Designing a minibinder for an Aeromicrobium STAS domain protein

The target was a STAS domain-containing protein from Aeromicrobium, possibly just one domain of it.

Target sequence: MQTDFQFSCDPPLAQVRIFGELDPSTTAHLADVLECLATRGCTRVEVDVEEVTYVDESNLRVLRDEQLRLRARGGDLEVVGDSDYHRVVARRAGCADLFPSSLAEDAEPWEGVGS

Starting binder: GKKTFTLEKTDEDGNTVTATAEFEKPDDDDEEYTYSETFTVSLPPGSNPSSLLARDIKEFMSLFDAIKAALQ

Co-folded model of the target and the binder:
């Protein structure tokens, strides 16, 4: 079906919501959107995948590569709205760390624990 | 008041970029505009990879930057 990328820019923040299918034909388009946000000065990007009904590993690699690029500059890319399906695909693609909710489930806050 | 600017472009493959910028002055304070922008990119099924998307997004962002600068 149709794929939509909806995004807003309020530098340094950006919000992206993706609808439909992420397959090899969308890989370059997703990279272009992320590049444009970075060029706009958005260093902290939130990507909502709740409405993504299919995702392949090439699109997950695009997200991870941008996350690494932004982190190298003191920013971040955060993926939200992920489902069990998205996490299974990410694990098979070697991109499980895109979904930190499963990695940080029992993490302690690094501040607020005085002693 | 509110000022809204909407830009749209569709390429030969049916890929569409729509961008909306909104500028609003507070009712009792004319010192600054509040500003927001939203983009929607629509890719029809089986669309070809295209350079239209990045160039058109950047062009729209540049136009919005020029409008924002003019309103300062």
């Amino acid at each position: 079906m149709q794929t939509d990328f909806q995004f807003s820019c309020d530098p340094p923040l950006a919000q992206v919501r993706i609808f439909g299918e992420l397959d090899p034909s969308t890989t370059a388009h997703l990279a272009d959107v992320l590049e444009c946000l970075a060029t706009r000065g958005c260093t902290r990007v939130e990507v909502d995948v709740e409405e993504v009904t299919y995702v392949d590993e090439s699109n997950l690699r695009v997200l991870r590569d941008e996350q690494l690029r932004l982190r190298a500059r003191g920013g971040d890319l955060e993926v939200v709205g992920d489902s069990d399906y998205h996490r299974v695909v990410a694990r098979r693609a070697g991109c499980a760390d895109l979904f930190p909710s499963s990695l940080a489930e029992d993490a302690e806050p690094w501040e607020g624990v005085g002693s | 008041g509110k000022k809204t600017f909407t830009l749209e472009k569709t390429d030969e493959d049916g890929n569409t970029v729509t961008a909306t910028a909104e500028f609003e002055k507070p009712d009792d304070d004319d010192e600054e505009y509040t500003y927001s922008e939203t983009f929607t990119v629509s890719l029809p099924p089986g669309s070809n990879p295209s350079s239209l998307l990045a160039r058109d997004i950047k062009e729209f962002m540049s136009l919005f930057d020029a409008i924002k600068a003019a309103l300062q």

All structures and outcomes here were computed, so every statement about binding is a prediction rather than a measurement.

The first variant, p.Thr34Pro/p.Asn48Asp, was predicted to be strongly deleterious. The binder's Thr34, in its third strand, had made no steady target contact, and its loop residue Asn48 only grazed target His29. No reliable complex emerged after the swaps. Proline may have disturbed the strand, since it lacks a backbone NH, but neither swap was tested alone.

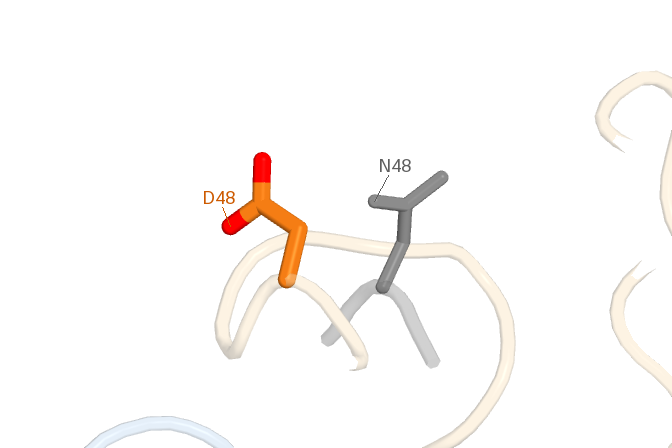
The binder's p.Asn48Asp swap, with the old side chain gray, the new one orange, and no target residue (blue in these close-ups) near enough to draw. Only one of the repeated predictions is pictured each time, with dashes for its possible hydrogen bonds; the text follows the consensus of the predictions, so the two can differ.

Swapping p.Ser50Pro/p.Ile57Leu was predicted to be neutral. Binder loop position 50 lost its faint touch on target His29 and Asp32. In the binder's helix, leucine at 57 rested against target Phe7 and Cys36 as isoleucine had, suggesting that either hydrophobic shape fit. The starting design remained the parent.

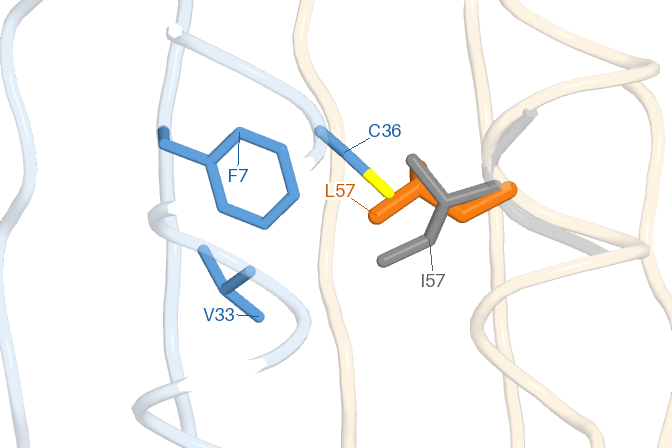
The p.Ile57Leu swap with target Phe7, Val33 and Cys36.

For p.Phe39Leu/p.Val41Ala/p.Pro49Ala, the prediction was a large loss. Phe39 and Val41, in the binder's third strand, had paired with target Phe7 and Phe5, respectively, through backbone hydrogen bonds and side-chain packing. Binder loop residue Pro49 had only brushed target His29. The variant could not be placed confidently on the target, perhaps because smaller side chains no longer supported the strand pairing.

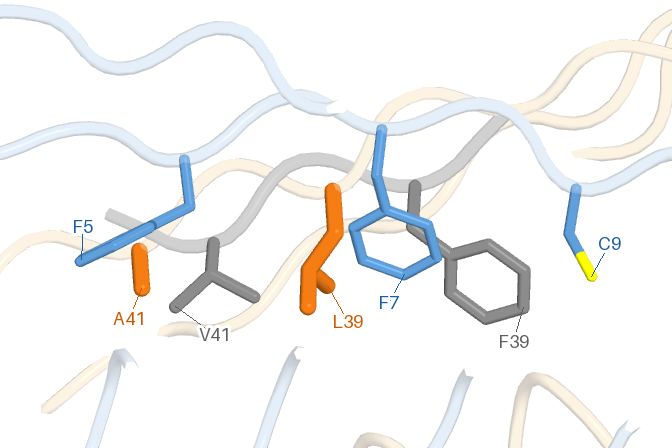
The p.Phe39Leu/p.Val41Ala swaps with target Phe5, Phe7 and Cys9.

The pair p.Phe39Met/p.Lys68Glu was predicted to diminish binding. Methionine kept the backbone bond and packing with target Phe7. Lys68, in the binder's helix, had sat near the like charge of target Arg40, yet the glutamate replacing it found no steady partner. These contacts did not explain the loss, although flexible methionine may have packed less well than a ring.

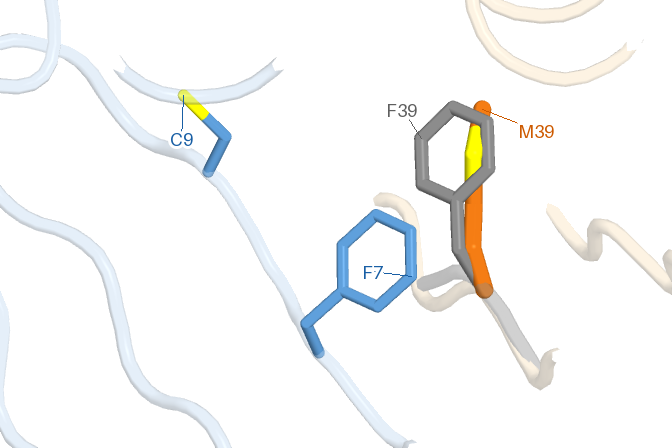
The p.Phe39Met swap with target Phe7 and Cys9.

The single swap p.Ser42Thr was predicted to be beneficial. Serine in the binder's third strand had hydrogen-bonded to target Asp4, and threonine kept that bond while also packing against target Gln2 and Asp4. Threonine retains the hydroxyl, adds a methyl group and favors strand geometry, which probably suited this site. The variant became the parent.

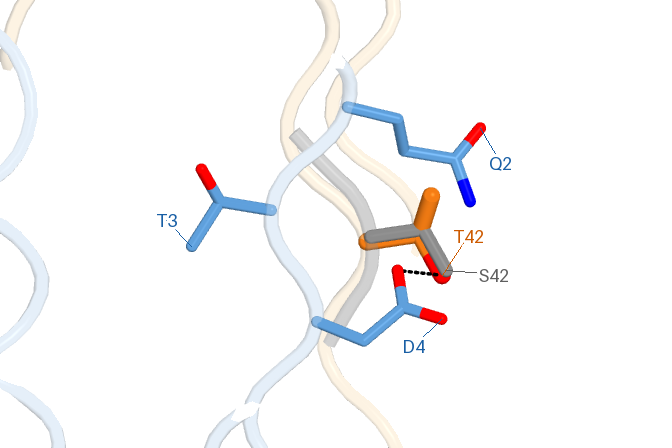
The p.Ser42Thr swap with target Gln2, Thr3 and Asp4.

A large predicted loss followed p.Met61Glu. Met61, in the binder's helix, had lain against target Cys36 and Arg40, with a backbone hydrogen bond to the latter. Glutamate kept only the Arg40 packing, and binder Lys58 lost its salt bridge to target Glu35. Despite the nearby arginine, this site apparently needed nonpolar reach more than an opposite charge.

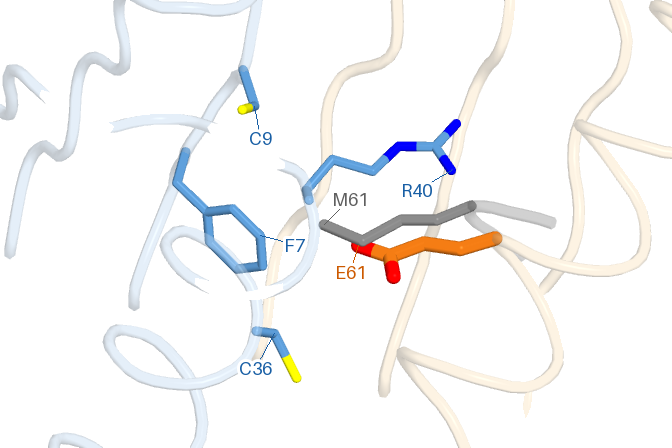
The p.Met61Glu swap with target Phe7, Cys9, Cys36 and Arg40.

Together, p.Asn15Asp/p.Val41Gln/p.Thr42Ala were predicted to diminish binding sharply. Asn15, in the binder's second strand, had scarcely reached target His29, whereas binder Val41 packed against target Phe5 and Phe7, and Thr42 bonded to target Asp4. No dependable binding arrangement remained. A polar amide beside aromatic rings and the missing hydroxyl were both plausible causes.

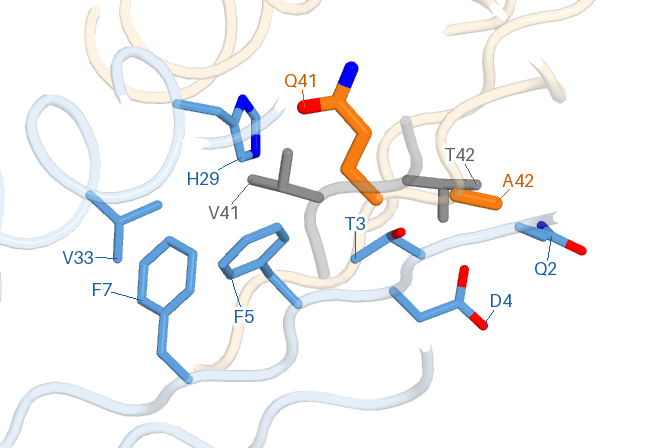
The p.Val41Gln/p.Thr42Ala swaps with nearby target residues including Asp4, Phe5 and Phe7.

With p.Phe39Trp, predicted binding was essentially unchanged. Tryptophan preserved the binder strand's backbone bond and packing with target Phe7, but gave up the parent's contact with target Cys9. Binder Ile57 also lost touch with Phe7. A larger ring seemed tolerable without offering an advantage, and the parent was retained.

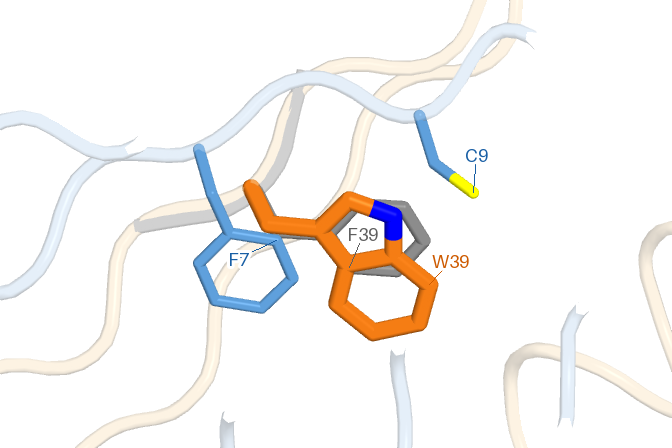
The p.Phe39Trp swap with target Phe7 and Cys9.

The loop swap p.Pro45Asn was predicted to be neutral. Binder Pro45 had rested on target Met1, and asparagine kept this contact while hydrogen-bonding to the Met1 backbone. Elsewhere, binder Met61 lost its backbone bond to target Arg40. A new bond to a possibly mobile chain end may have been worth little, and the swap was not kept.

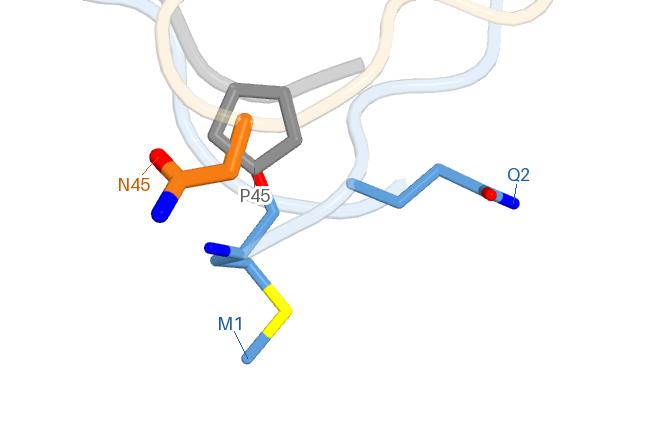
The p.Pro45Asn swap with target Met1 and Gln2.

The variant p.Thr16Val/p.Thr38Ser/p.Leu43Val gave a predicted gain. Among these binder strand positions, 16 had no steady target contact and 38 only skimmed the target strand, before and after. Valine at 43 kept leucine's backbone bond to target Thr3 and its packing on target Phe5 and His29, but no longer packed against Thr3 or Thr26. Binder Leu53 gained contact with target Asp32. Valine's strand preference may have helped, though no swap could be credited individually. All three entered the parent.

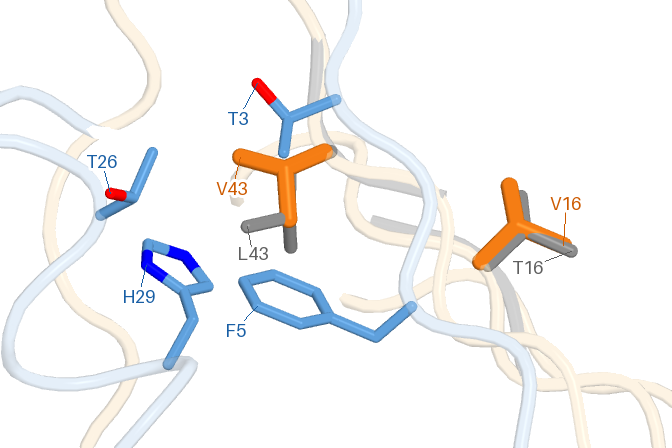
The p.Thr16Val/p.Leu43Val swaps with target Thr3, Phe5, Thr26 and His29.

Combining p.Thr40Ser/p.Pro44Asn/p.Met61Gln was predicted to be highly deleterious. In the binder's third strand, serine lost Thr40's packing on target Gln6, while in the following loop Asn44 formed a hydrogen bond to target Gln2, which proline had hardly touched. Glutamine at 61, like glutamate earlier, kept target Arg40 but lost Cys36. That recurring loss pointed to position 61 without isolating it.

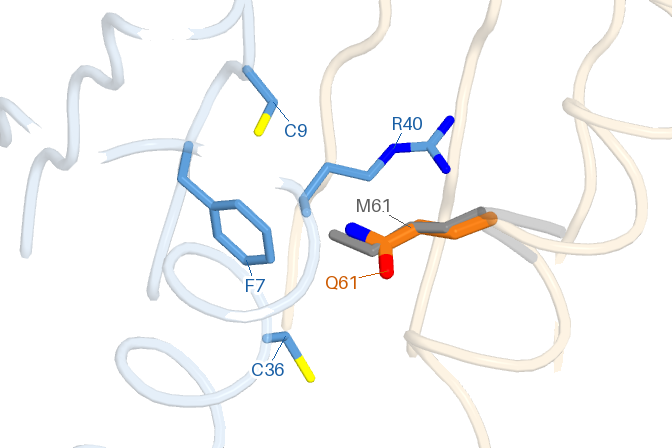
The p.Met61Gln swap with target Phe7, Cys9, Cys36 and Arg40.

Introducing p.Asn48Pro/p.Leu52Gln was predicted to boost binding. In the binder loop, a glancing contact at 48 became a backbone hydrogen bond to target His29, which lost its bond to binder Asn15. Position 52, in the binder's helix, made no steady target contact with either side chain. Proline may have stiffened the loop in a useful shape, or glutamine may have better suited an exposed site. Both were carried forward.

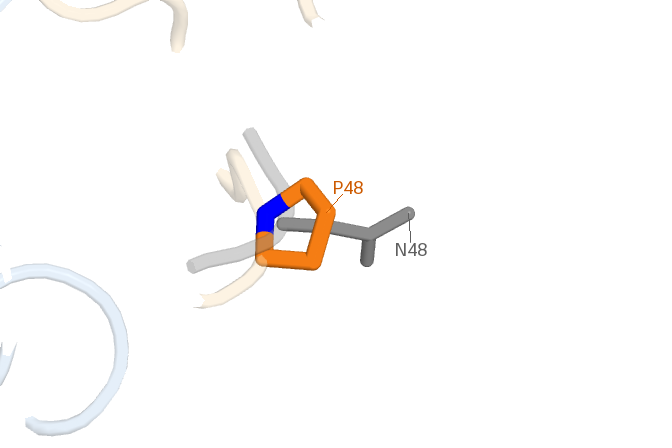
The p.Asn48Pro swap, with no target residue close enough to draw.

Predicted binding fell steeply with p.Val43Leu/p.Pro44Ser/p.Met61Leu. Restoring leucine at binder position 43 recovered packing on target Thr3 and Thr26, but Ser44 lost proline's slight touch on target Gln2, and binder Pro45 left target Met1 and Gln2. Leucine at 61 packed on target Arg40 and missed Cys36. Hydrophobicity alone may therefore have been insufficient there, with methionine's long, unbranched shape mattering too.

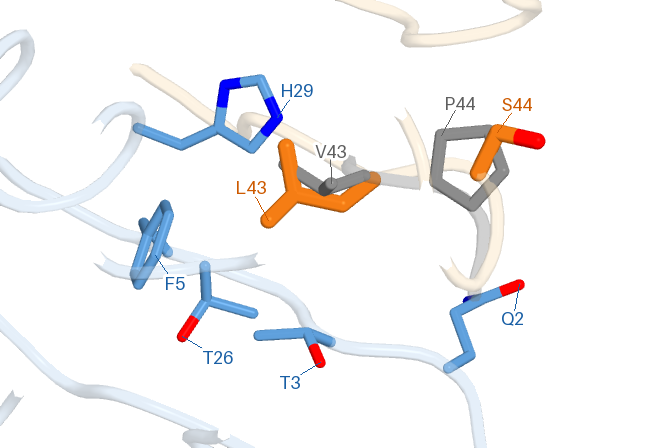
The p.Val43Leu/p.Pro44Ser swaps with target Gln2, Thr3, Phe5, Thr26 and His29.

The swaps p.Pro49Ala/p.Leu53Phe were predicted to be deleterious. Alanine in the binder loop kept proline's contact with target Ala28 and added His29. Phenylalanine in the binder's helix extended leucine's packing on target His29 and Asp32 to Val33. However, binder Glu37 and Phe39 stopped packing on target Cys9. The bulkier ring or a looser loop may have shifted the binder's seating.

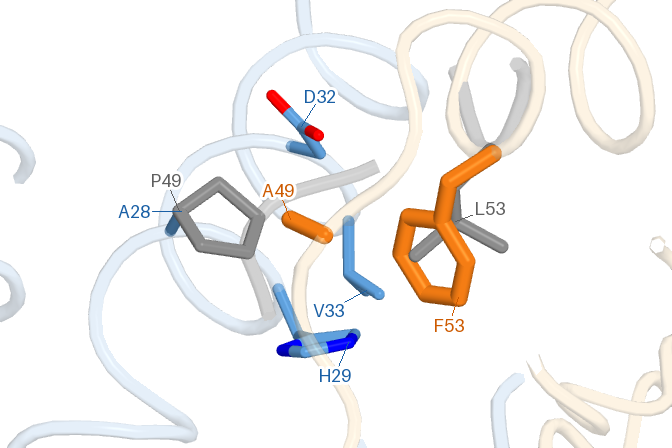
The p.Pro49Ala/p.Leu53Phe swaps with target Ala28, His29, Asp32 and Val33.

The outcome of p.Ser38Asn/p.Phe39Leu/p.Pro49Ile was a large predicted loss. Binder position 38 remained marginal to the interface. Leucine at 39 held target Phe7 but lost Cys9, and isoleucine at 49 lost target Ala28. Binder Met61 also separated from target Cys36. Since tryptophan at 39 had given up Cys9 without a predicted cost, the missing ring or the wider loosening seemed a likelier cause.

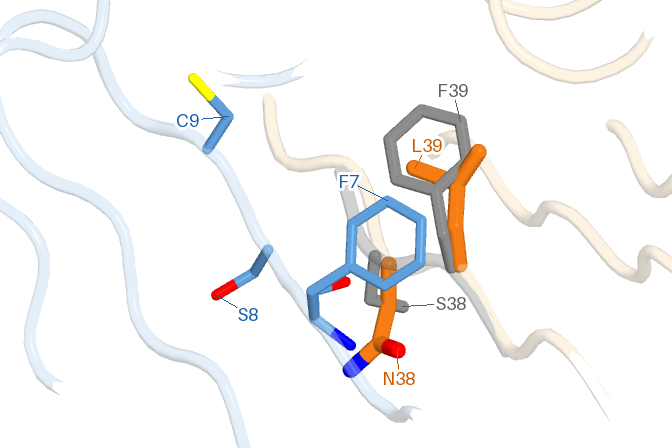
The p.Ser38Asn/p.Phe39Leu swaps with target Phe7, Ser8 and Cys9.

On its own, p.Ala54Tyr was predicted to be neutral. Alanine in the binder's helix had touched target Asp32, and tyrosine also reached Glu35 and Cys36. Meanwhile, binder Lys58 traded its salt bridge with target Glu35 and its packing on target Thr39 for a hydrogen bond to that threonine. The changes may have cancelled out, and the parent kept alanine.

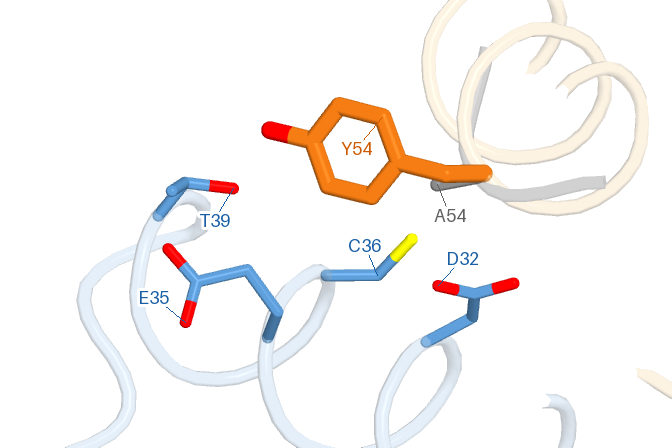
The p.Ala54Tyr swap with target Asp32, Glu35, Cys36 and Thr39.

The variant p.Pro49Glu/p.Leu53Phe/p.Lys58Ile was predicted to diminish binding greatly. Binder Glu49 still touched target Ala28, and Phe53 again added target Val33. In the binder's helix, isoleucine kept Lys58's packing on target Cys36 and Thr39 but could not form its salt bridge to Glu35. That bridge had vanished in neutral variants too, so the cause may have included trading a positive charge for a negative one near an acidic target helix.

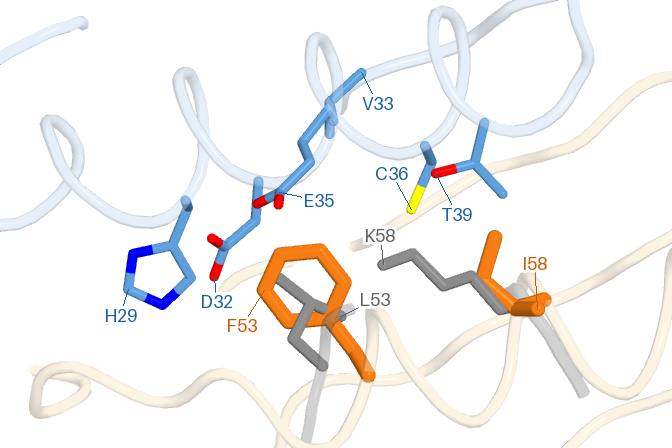
The p.Leu53Phe/p.Lys58Ile swaps with nearby target residues including Asp32, Val33, Glu35 and Cys36.

The best design overall carried p.Thr16Val/p.Thr38Ser/p.Ser42Thr/p.Leu43Val/p.Asn48Pro/p.Leu52Gln. It showed a large predicted gain over the start, with a confidently modelled interface.

Final binder: GKKTFTLEKTDEDGNVVTATAEFEKPDDDDEEYTYSESFTVTVPPGSPPSSQLARDIKEFMSLFDAIKAALQ

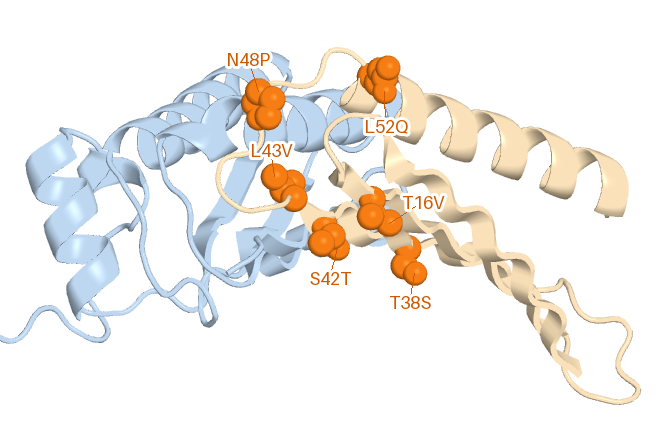
The whole final complex, with the target pale blue, the binder pale orange and side chains that differ from the start as orange spheres.

Overall, the predictions favored a binder strand whose positions 37, 39, 41 and 43 paired with the backbone of target Cys9, Phe7, Phe5 and Thr3. They preferred an aromatic ring at binder position 39, valine at 41 and probably 43, and threonine at 42, the only beneficial swap tested alone. In the binder loop, prolines at 48 and 49 suited target His29 and Ala28, though the evidence came from combined swaps.

Against the target helix, the favored binder offered leucine at 53, isoleucine or leucine at 57, lysine at 58 near target Glu35, and methionine at 61 spanning target Cys36 and Arg40. Binder Glu37 and Asp65 formed salt bridges with Arg40, but were never varied. The predictions argued most directly against glutamate at 61 and, less certainly, against other replacements there, nonaromatic residues at 39, small or polar ones at 41, phenylalanine at 53 and proline within the pairing strand. Extra bulk at 39 or 54 brought no predicted benefit.